# Mutating an antibody Fv against a DUF6894 domain

The target is a DUF6894 domain-containing protein from Hyphomicrobiales.

Target sequence: MGIHYFHCTDGHSLVVDRRGRVARSKRQVEGVATLVAADLMRSAPPTVEWDGWVVSVQDRKGYLVEVVPFPAGRA

Starting Fv, with heavy (HC) and light (LC) chains each numbered sequentially: VH: QVQLVQSGAEVKKPGSSVKVSCKASGGTILLSSVGWVRQAPGQGLEWVGSVFLLLDTTNYARKFQGRVTITADKSSNIAYMELTSLRFEDTAVYYCARGQRVRDMDDLEEFGGEREVWGQGTTVTVSS VL: QSALTQPPSASGSPGQSVTISCTGTYNNIGDLDHVSWYQQHAGKVPKLMIFEVSKRPSGVPDRFSGSKSGNTASLTVSGLQAEDEADYYCSSPEDSPYVRVFGGGTKLTVL

Computed backbone of the complex, before any changes:
Amino acid sequence: MGIHYFHCTDGHSLVVDRRGRVARSKRQVEGVATLVAADLMRSAPPTVEWDGWVVSVQDRKGYLVEVVPFPAGRA
Amino acid sequence: QVQLVQSGAEVKKPGSSVKVSCKASGGTILLSSVGWVRQAPGQGLEWVGSVFLLLDTTNYARKFQGRVTITADKSSNIAYMELTSLRFEDTAVYYCARGQRVRDMDDLEEFGGEREVWGQGTTVTVSS
Amino acid sequence: QSALTQPPSASGSPGQSVTISCTGTYNNIGDLDHVSWYQQHAGKVPKLMIFEVSKRPSGVPDRFSGSKSGNTASLTVSGLQAEDEADYYCSSPEDSPYVRVFGGGTKLTVL
């Protein structure tokens, strides 16, 4: 339980989450990650291709908690 | 700053295998792809392959398919390249490299810019 | 061999400009904006000078510029200096965005 960072990447581009968000369960982590991905897709230029992008969820110490793929078909 | 430090020089016989390591310090390479590039004496640069550490996704140049295996140890921040069935023409300096374009989620304008880091190179000599 | 063709050598006098070409295909240069240029001094590791056709990493002087036209990318080094003497390599994706190739390299001599 605690603050988690929702970094987005395809291995070559990295969008860093400096704020973090508190998540208390695996279900919350997955829900927040899905929202983070959707928000990034809406905020970015419409020409960005999101194939291969994931949310890398890390804890406060930088250890990997979970990897959540970006939603398909929304571009 | 991320630095990439590679394993030491190796002398190998034809038909054997070599495994070169590439350890990152000063930061994580978990969210990056690490590429491998070689250079034979007096020759140009040749791309070998890469691994995206987070997902263990690999890509290999067609020339090396079937002979190269690139792996990662995410917990130790290390990438590896193994080349099998060594030939005299595999004598080269083998480099690891990582490039990454970084942005802030709250400001999608590029910050930190494009940064590319190379290891110091590992000389592999194939000799009978 | 290399899918990207560079002249094996180029030369110029101090203060002049030199352009190095890198010719590929529609699929690896013409249609894509992912050409990179590397500088390598003898005995040293390569250094990224240009990425995405024309962008300079931090710390690379603006006398290094990149462009492309059709299936040919170009690196122009203006105001040549002695330290520009090096090998220069272009690079671009090959079969997918995750597989790259290098050109054969160009040895730049400053006269």
């Amino acid at each position: 339980m605690g603050i988690h960072y929702f970094h987005c990447t395809d291995g070559h581009s990295l969008v860093v989450d400096r704020r973090g968000r508190v998540a208390r369960s695996k279900r919350q982590v997955e829900g927040v990650a899905t929202l983070v991905a959707a928000d990034l897709m809406r905020s970015a230029p419409p020409t960005v291709e999101w194939d291969g992008w994931v949310v890398s969820v890390q804890d406060r110490k930088g250890y990997l908690v979970e990897v959540v793929p970006f939603p398909a078909g929304r571009a | 700053q991320v630095q990439l430090v590679q394993s030491g020089a190796e002398v190998k016989k034809p038909g054997s295998s070599v495994k070169v390591s590439c350890k990152a310090s000063g930061g994580t390479i978990l969210l990056s792809s690490v590429g491998w590039v070689r250079q034979a004496p007096g020759q140009g640069l040749e791309w070998v392959g890469s691994v995206f550490l987070l997902l263990d996704t690999t890509n290999y140049a067609r020339k090396f398919q079937g002979r190269v295996t690139i792996t990662a140890d995410k917990s130790s921040n290390i990438a590896y390249m193994e080349l099998t069935s060594l030939r005299f023409e595999d004598t080269a300096v083998y480099y690891c490299a990582r490039g990454q374009r970084v942005r802030d989620m709250d400001d999608l304008e590029e910050f930190g810019g494009e940064r590319e880091v190379w290891g110091q190179g590992t000389t592999v000599t194939v000799s009978s | 061999q290399s899918a990207l063709t560079q002249p094996p050598s180029a030369s110029g006098s101090p203060g002049q400009s030199v352009t190095i070409s890198c010719t590929g295909t529609y699929n690896n240069i013409g249609d894509l904006d992912h050409v990179s240029w590397y500088q390598q001094h003898a005995g040293k590791v390569p250094k990224l000078m240009i990425f995405e056709v024309s962008k300079r990493p931090s710390g690379v002087p603006d006398r290094f510029s990149g462009s492309k036209s059709g299936n040919t990318a170009s690196l122009t080094v203006s105001g040549l200096q002695a330290e520009d003497e090096a090998d220069y390599y272009c690079s671009s994706p090959e079969d997918s965005p995750y597989v790259r190739v290098f050109g054969g390299g160009t040895k730049l001599t400053v006269l």

Every structure and effect described here comes from computational prediction, with nothing measured.

## Step 1: HC S33N and R101F

With HC S33N and R101F, predicted binding is reduced. N33 keeps the backbone hydrogen bond to target G11 and adds contact with G11 and H12, while F101 preserves the backbone pairing with target H12 and L14. These contacts don't explain the drop. The starting design remains the current lead.

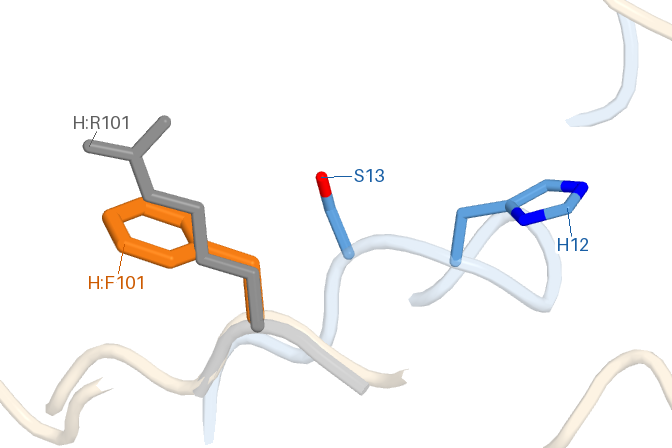
HC R101F near target H12 and S13, with the old side chain gray, the new one orange and target residues blue. Each close-up shows one of several predicted models, with close polar atoms joined by dashes; only those that persist from model to model count as bonds in the text.

## Step 2: HC L31P, L54I and D104G

Combining HC L31P, L54I and D104G is predicted to diminish binding sharply, leaving no reliable placement on the target. In the current lead, L31 rests against target H7, T9 and L14 and hydrogen-bonds to T9 through its backbone. HC L54 covers target S56, L64 and V67, and HC D104 forms a salt bridge with target R18. Proline's missing amide hydrogen or glycine's missing charge could each be costly.

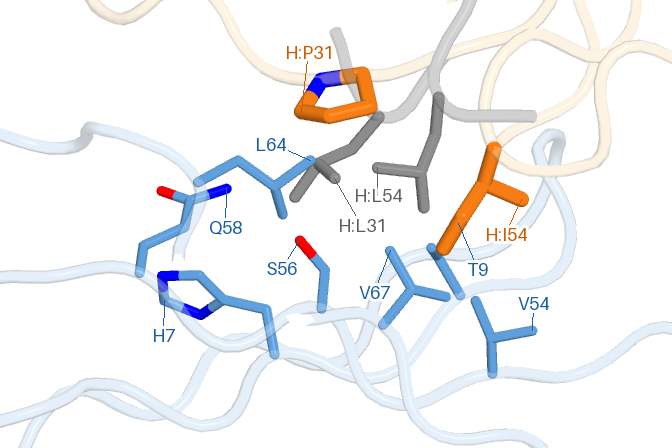
HC L54I and L31P overlaid on the earlier pose, near target H7, T9, L64 and V67.

## Step 3: HC L31D, S33N and L54G

The calculation strongly disfavors HC L31D, S33N and L54G, and the binding geometry becomes uncertain. Aspartate brings a charge to where leucine met target L14, and glycine removes the side chain facing target L64 and V67. Lost hydrophobic contact is a plausible cause, though no single mutation can be blamed.

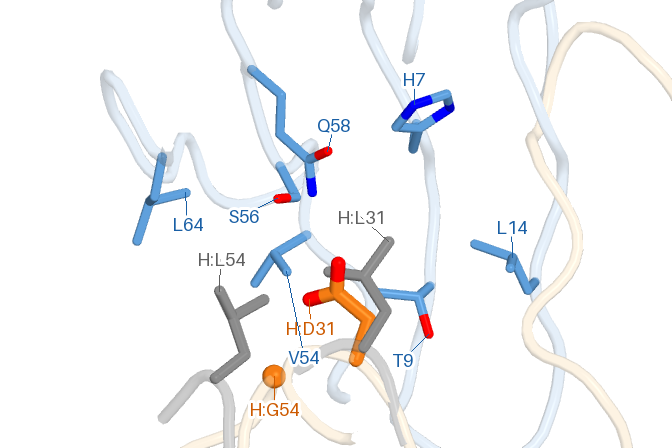
HC L31D and L54G superimposed on the earlier pose, beside target T9, L14 and L64.

## Step 4: HC R103L and F111P, LC L32I

Predicted binding is essentially unchanged by HC R103L and F111P with LC L32I, so the current lead stays. L103 retains arginine's backbone hydrogen bonds to target L14 and V16 and adds contact with V15, while HC D104 loses packing against target R18. The other mutated positions make no lasting target contact before or after. Pairing through the backbone may explain why arginine is dispensable here.

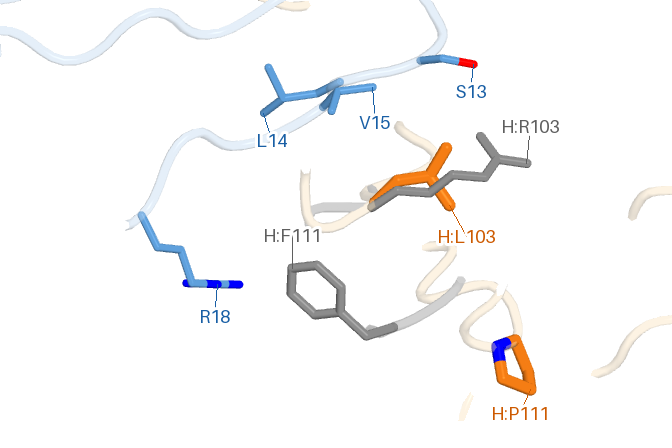
HC R103L and F111P with target L14, V15 and R18.

## Step 5: HC S32K and D104M

Computed binding goes down steeply with HC S32K and D104M, and no dependable pose emerges. S32 only grazes target G11, so a long, charged lysine may fit poorly there. Methionine, meanwhile, cannot reproduce the salt bridge from D104 to target R18.

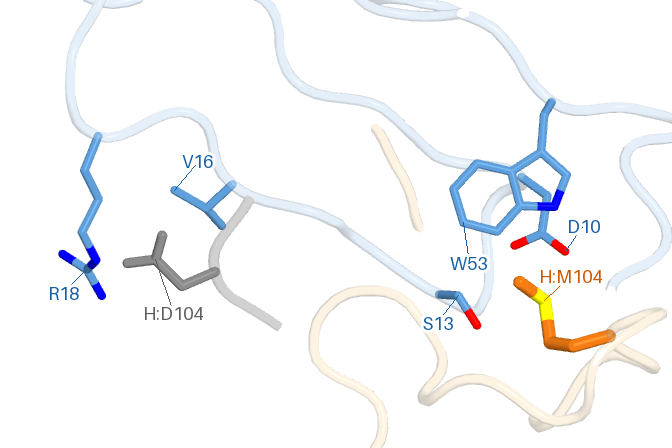
HC D104M placed on the earlier pose, near target V16 and R18.

## Step 6: HC S33V and L54P

The variant with HC S33V and L54P ranks far lower. V33 keeps the bond to target G11 and adds contact with G11 and H12. P54 holds on to target V67 but trades S56 and L64 for V54, which HC F52 and L55 now also touch. Farther away, HC L108 loses target S43. Proline's constrained backbone may reshape CDR-H2, though valine could contribute too.

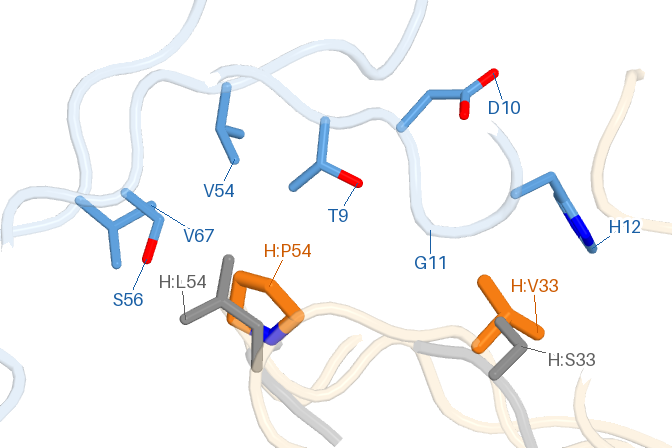
HC L54P and S33V alongside target G11, H12, V54 and V67.

## Step 7: HC S32L and V102L

HC S32L and V102L greatly reduce predicted binding. Both positions previously just skimmed the target; now L32 lies along target G11 to L14, and L102 presses on L14. Their neighbors lose out: HC L31 gives up packing with target T9, HC Q100 with L14, and HC L54 with V67. The added bulk seems to displace existing contacts.

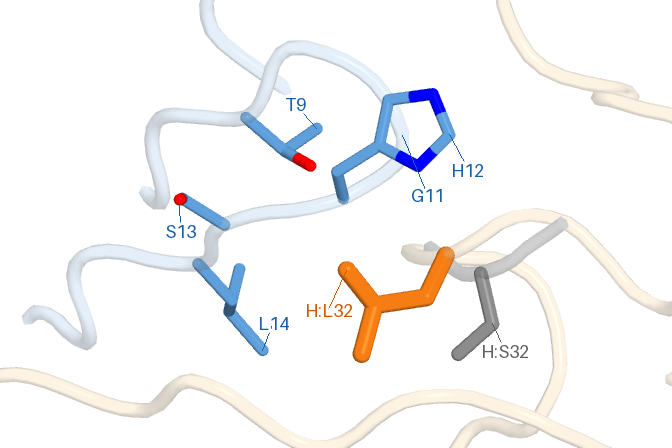
HC S32L beside target G11, H12, S13 and L14.

## Step 8: HC L54A and F111M, LC Y98A

Computed binding holds about level with HC L54A and F111M plus LC Y98A, and the current lead is kept. A54 only brushes target V54 and V67, but HC L30 picks up target L64, and HC L55 reaches G52 and V54. HC M111 takes over packing against target R18 from HC D104, and LC A98 loses a faint touch on target D51. Neighbors apparently can compensate for a smaller residue at HC 54.

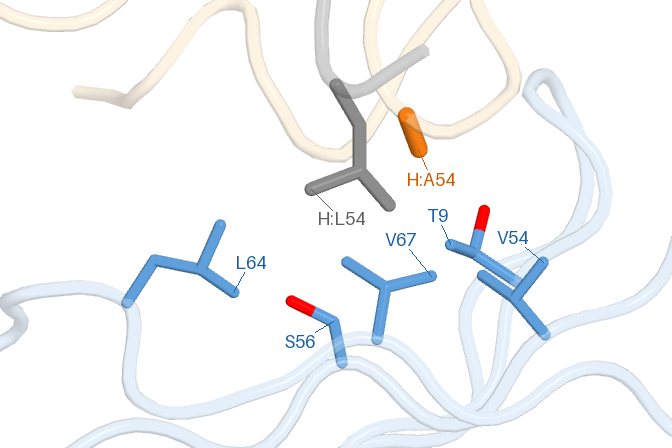
HC L54A facing target V54, S56, L64 and V67.

## Step 9: HC S33D and L108P

Together, HC S33D and L108P are heavily disfavored by the calculation. D33 keeps its link to target G11 and gains a hydrogen bond to H12. P108, however, loses leucine's hold on L40 and S43 in the target's helix. That loss may outweigh the new bond, although the aspartate could carry its own cost.

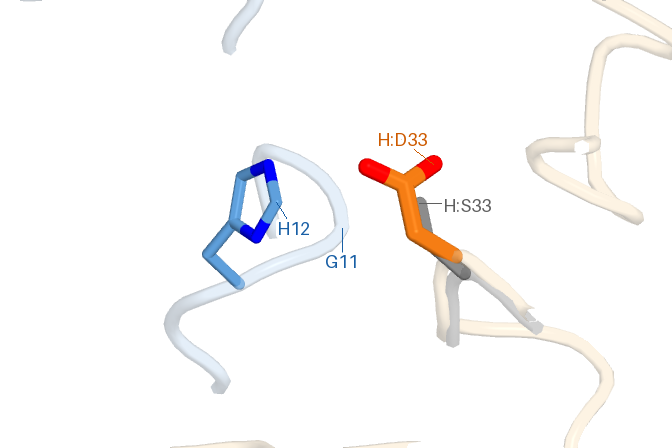
HC S33D next to target G11 and H12.

## Step 10: HC S32E, G99S and V102I

HC S32E, G99S and V102I rank lower than the current lead. E32 and S99 remain at the fringe of target G11 and H12, respectively, while I102 makes firmer contact with target L14. The contacts offer no clear reason for the decline.

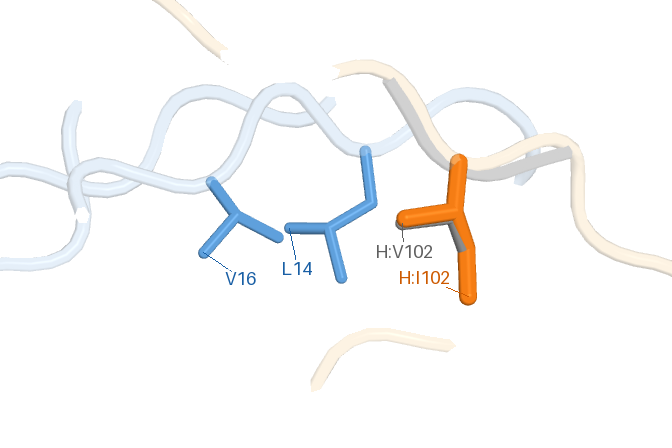
HC V102I near target L14 and V16.

## Step 11: HC R103L, LC D95F

Pairing HC R103L with LC D95F is predicted to boost binding, and this variant becomes the current lead. L103 maintains the backbone bonds to target L14 and V16, and HC F111 gains contact with V16. LC 95 has no persistent target contact as either residue, so any effect is probably indirect. R103L was also in the neutral step 4, and neither mutation can be credited alone.

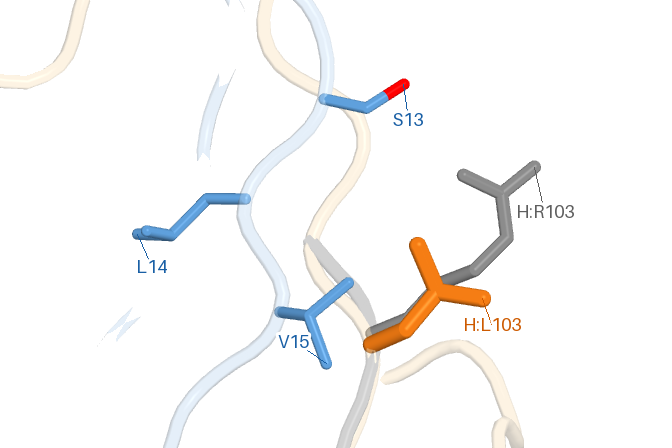
HC R103L along target S13, L14 and V15.

## Step 12: HC S33R and L108A

With HC S33R and L108A, computed binding goes down. R33 keeps the bond to target G11 and adds one to the D10 backbone. Target H12 gains hydrogen bonds from HC G99 and E114 but loses contact with LC Y98. A108 no longer reaches target L40 or S43, so as in step 9, new polar contacts may not make up for leaving the helix.

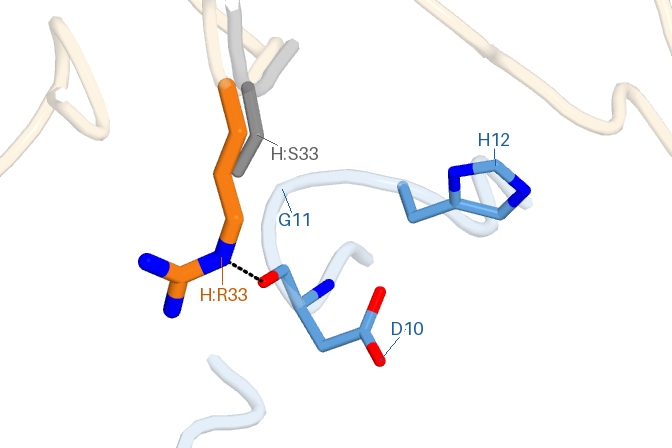
HC S33R with target D10, G11 and H12.

## Step 13: HC F52M and F111M

HC F52M and F111M leave predicted binding about the same, and neither is carried forward. M52 keeps target G11 but loses D10, while M111 keeps target V16 but loses R18. Flexible, nonpolar methionine appears to be an adequate substitute for both rings.

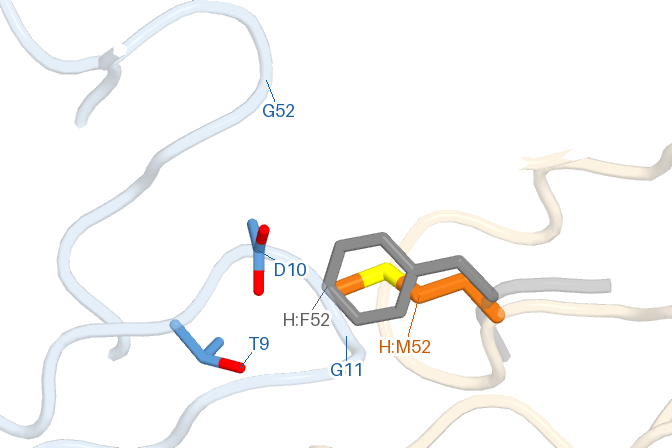
HC F52M beside target T9, D10 and G11.

## Step 14: HC S32G and L54R

Introducing HC S32G and L54R sends computed binding far down, with no trustworthy pose. Arginine puts a large, charged group where leucine met nonpolar target L64 and V67, a likely mismatch. Glycine may also loosen CDR-H1 near target G11.

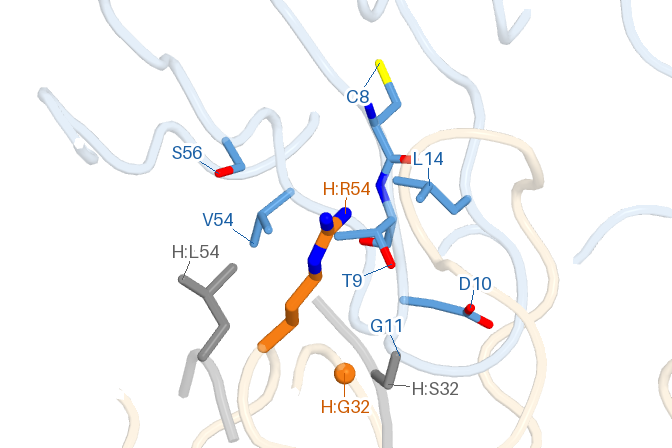
HC L54R and S32G overlaid on the earlier pose, near target T9, G11, V54 and S56.

## Step 15: HC M105H and L108Y

The design carrying HC M105H and L108Y ranks much lower. M105 contacts target V15, D17 and V36 and pairs with the V16 backbone; H105 retains only V15. Y108 keeps target L40 but swaps S43 for A44, P45 and V48. The rings may fit between strand and helix less well than the aliphatic side chains, pulling the backbone pairing apart.

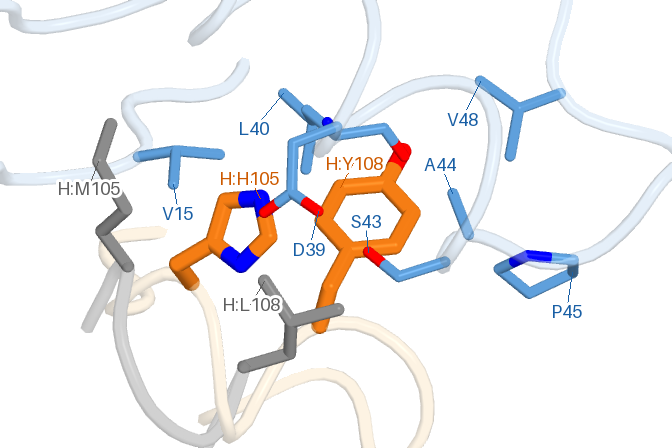
HC M105H and L108Y among target V15, L40, S43, A44, P45 and V48.

## Step 16: HC G99S and Q100L, LC P93Y

Predicted binding is improved by HC G99S and Q100L with LC P93Y, making this the current lead. Where Q100 met only target L14, L100 lies across H12, S13 and L14. HC S99 stays marginal beside target G11 and H12, LC Y93 newly grazes H12, and HC F52 gains target T9. Broader nonpolar coverage by leucine is an appealing explanation, but its effect is not isolated.

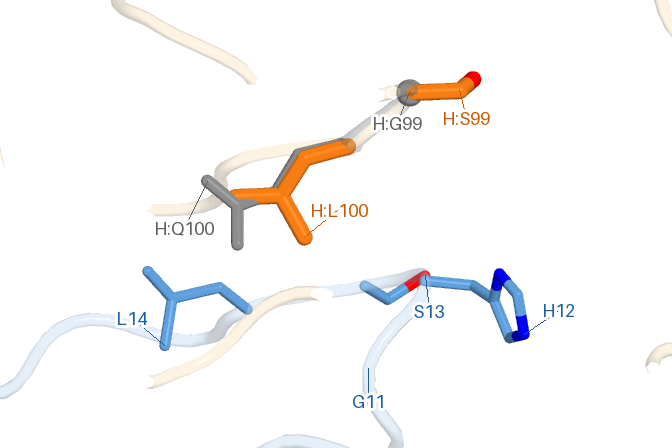
HC Q100L and G99S near target G11, H12, S13 and L14.

## Step 17: HC S33Y, R101S and L103E

HC S33Y, R101S and L103E cause a large fall in computed binding, and the complex can no longer be modelled with confidence. All these positions form backbone bonds with the target stretch from G11 to V16. Tyrosine may crowd G11, serine may forfeit arginine's contact with S13, and glutamate places a negative charge beside nonpolar V15.

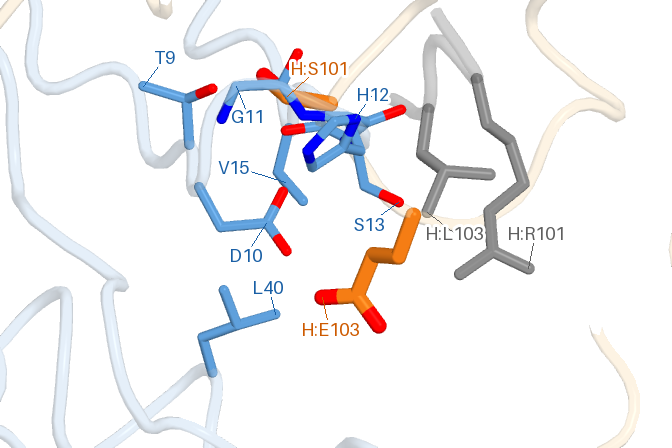
HC L103E and R101S set onto the earlier pose, by target H12, S13 and V15.

## Step 18: HC S33G, L100H and F111L

The calculation strongly disfavors HC S33G, L100H and F111L. G33 loses its bond to target G11. H100 bonds to that residue's backbone but gives up S13, and L111 keeps target R18 while losing V16. HC L31 also lets go of target T9 and L14, which HC L54 now touches, suggesting that CDR-H1 has slipped out of place.

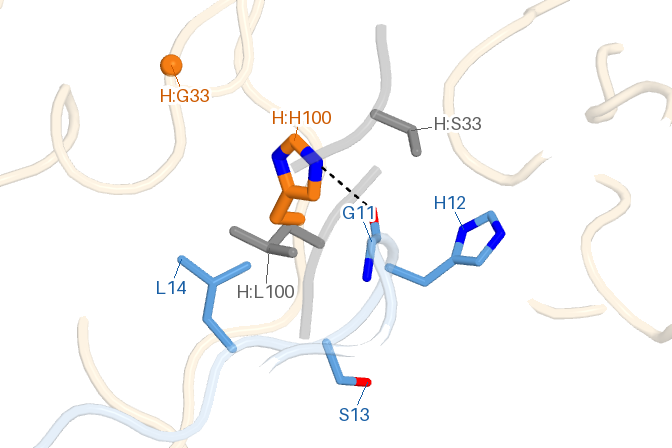
HC L100H and S33G with target G11, H12, S13 and L14.

## The final design and what the target wants

The best design comes from step 16 and ranks far higher than the start, with a confidently predicted interface. It carries HC G99S, Q100L and R103L, plus LC P93Y and D95F.

Final sequence: VH: QVQLVQSGAEVKKPGSSVKVSCKASGGTILLSSVGWVRQAPGQGLEWVGSVFLLLDTTNYARKFQGRVTITADKSSNIAYMELTSLRFEDTAVYYCARSLRVLDMDDLEEFGGEREVWGQGTTVTVSS VL: QSALTQPPSASGSPGQSVTISCTGTYNNIGDLDHVSWYQQHAGKVPKLMIFEVSKRPSGVPDRFSGSKSGNTASLTVSGLQAEDEADYYCSSYEFSPYVRVFGGGTKLTVL

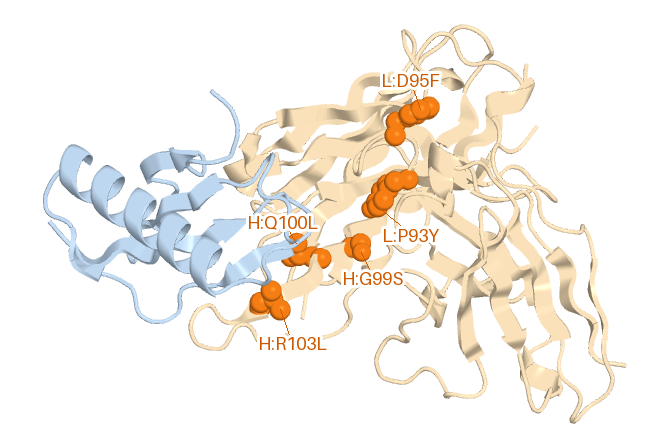
The final complex, with the target pale blue, the binder pale orange and side chains that differ from the start as orange spheres.

The predictions favor a CDR-H3 that pairs with the target's backbone from H12 to V16, through HC 101, 103 and 105. Around that pairing they favor aliphatic side chains: leucine at HC 100 over target L14, leucine at HC 103 by V15, methionine at HC 105 reaching V36, and leucine at HC 108 against L40 and S43. Aspartates at HC 104 and 106 complement target R18 and R19.

In CDR-H1, the favored arrangement is L31 against target H7, T9 and L14, followed by serines at HC 32 and 33 beside target G11. HC 52, 54 and 111 appear more forgiving, accepting methionine, alanine and methionine, respectively. The light chain makes little direct contact, mainly through Y98 on target H12.

Since mutations came in groups, the warnings are inferences. The predictions argue against replacing HC L31, S32, S33, D104, M105 or L108, putting proline or arginine at HC 54, and adding contacts that displace the backbone hydrogen bonds.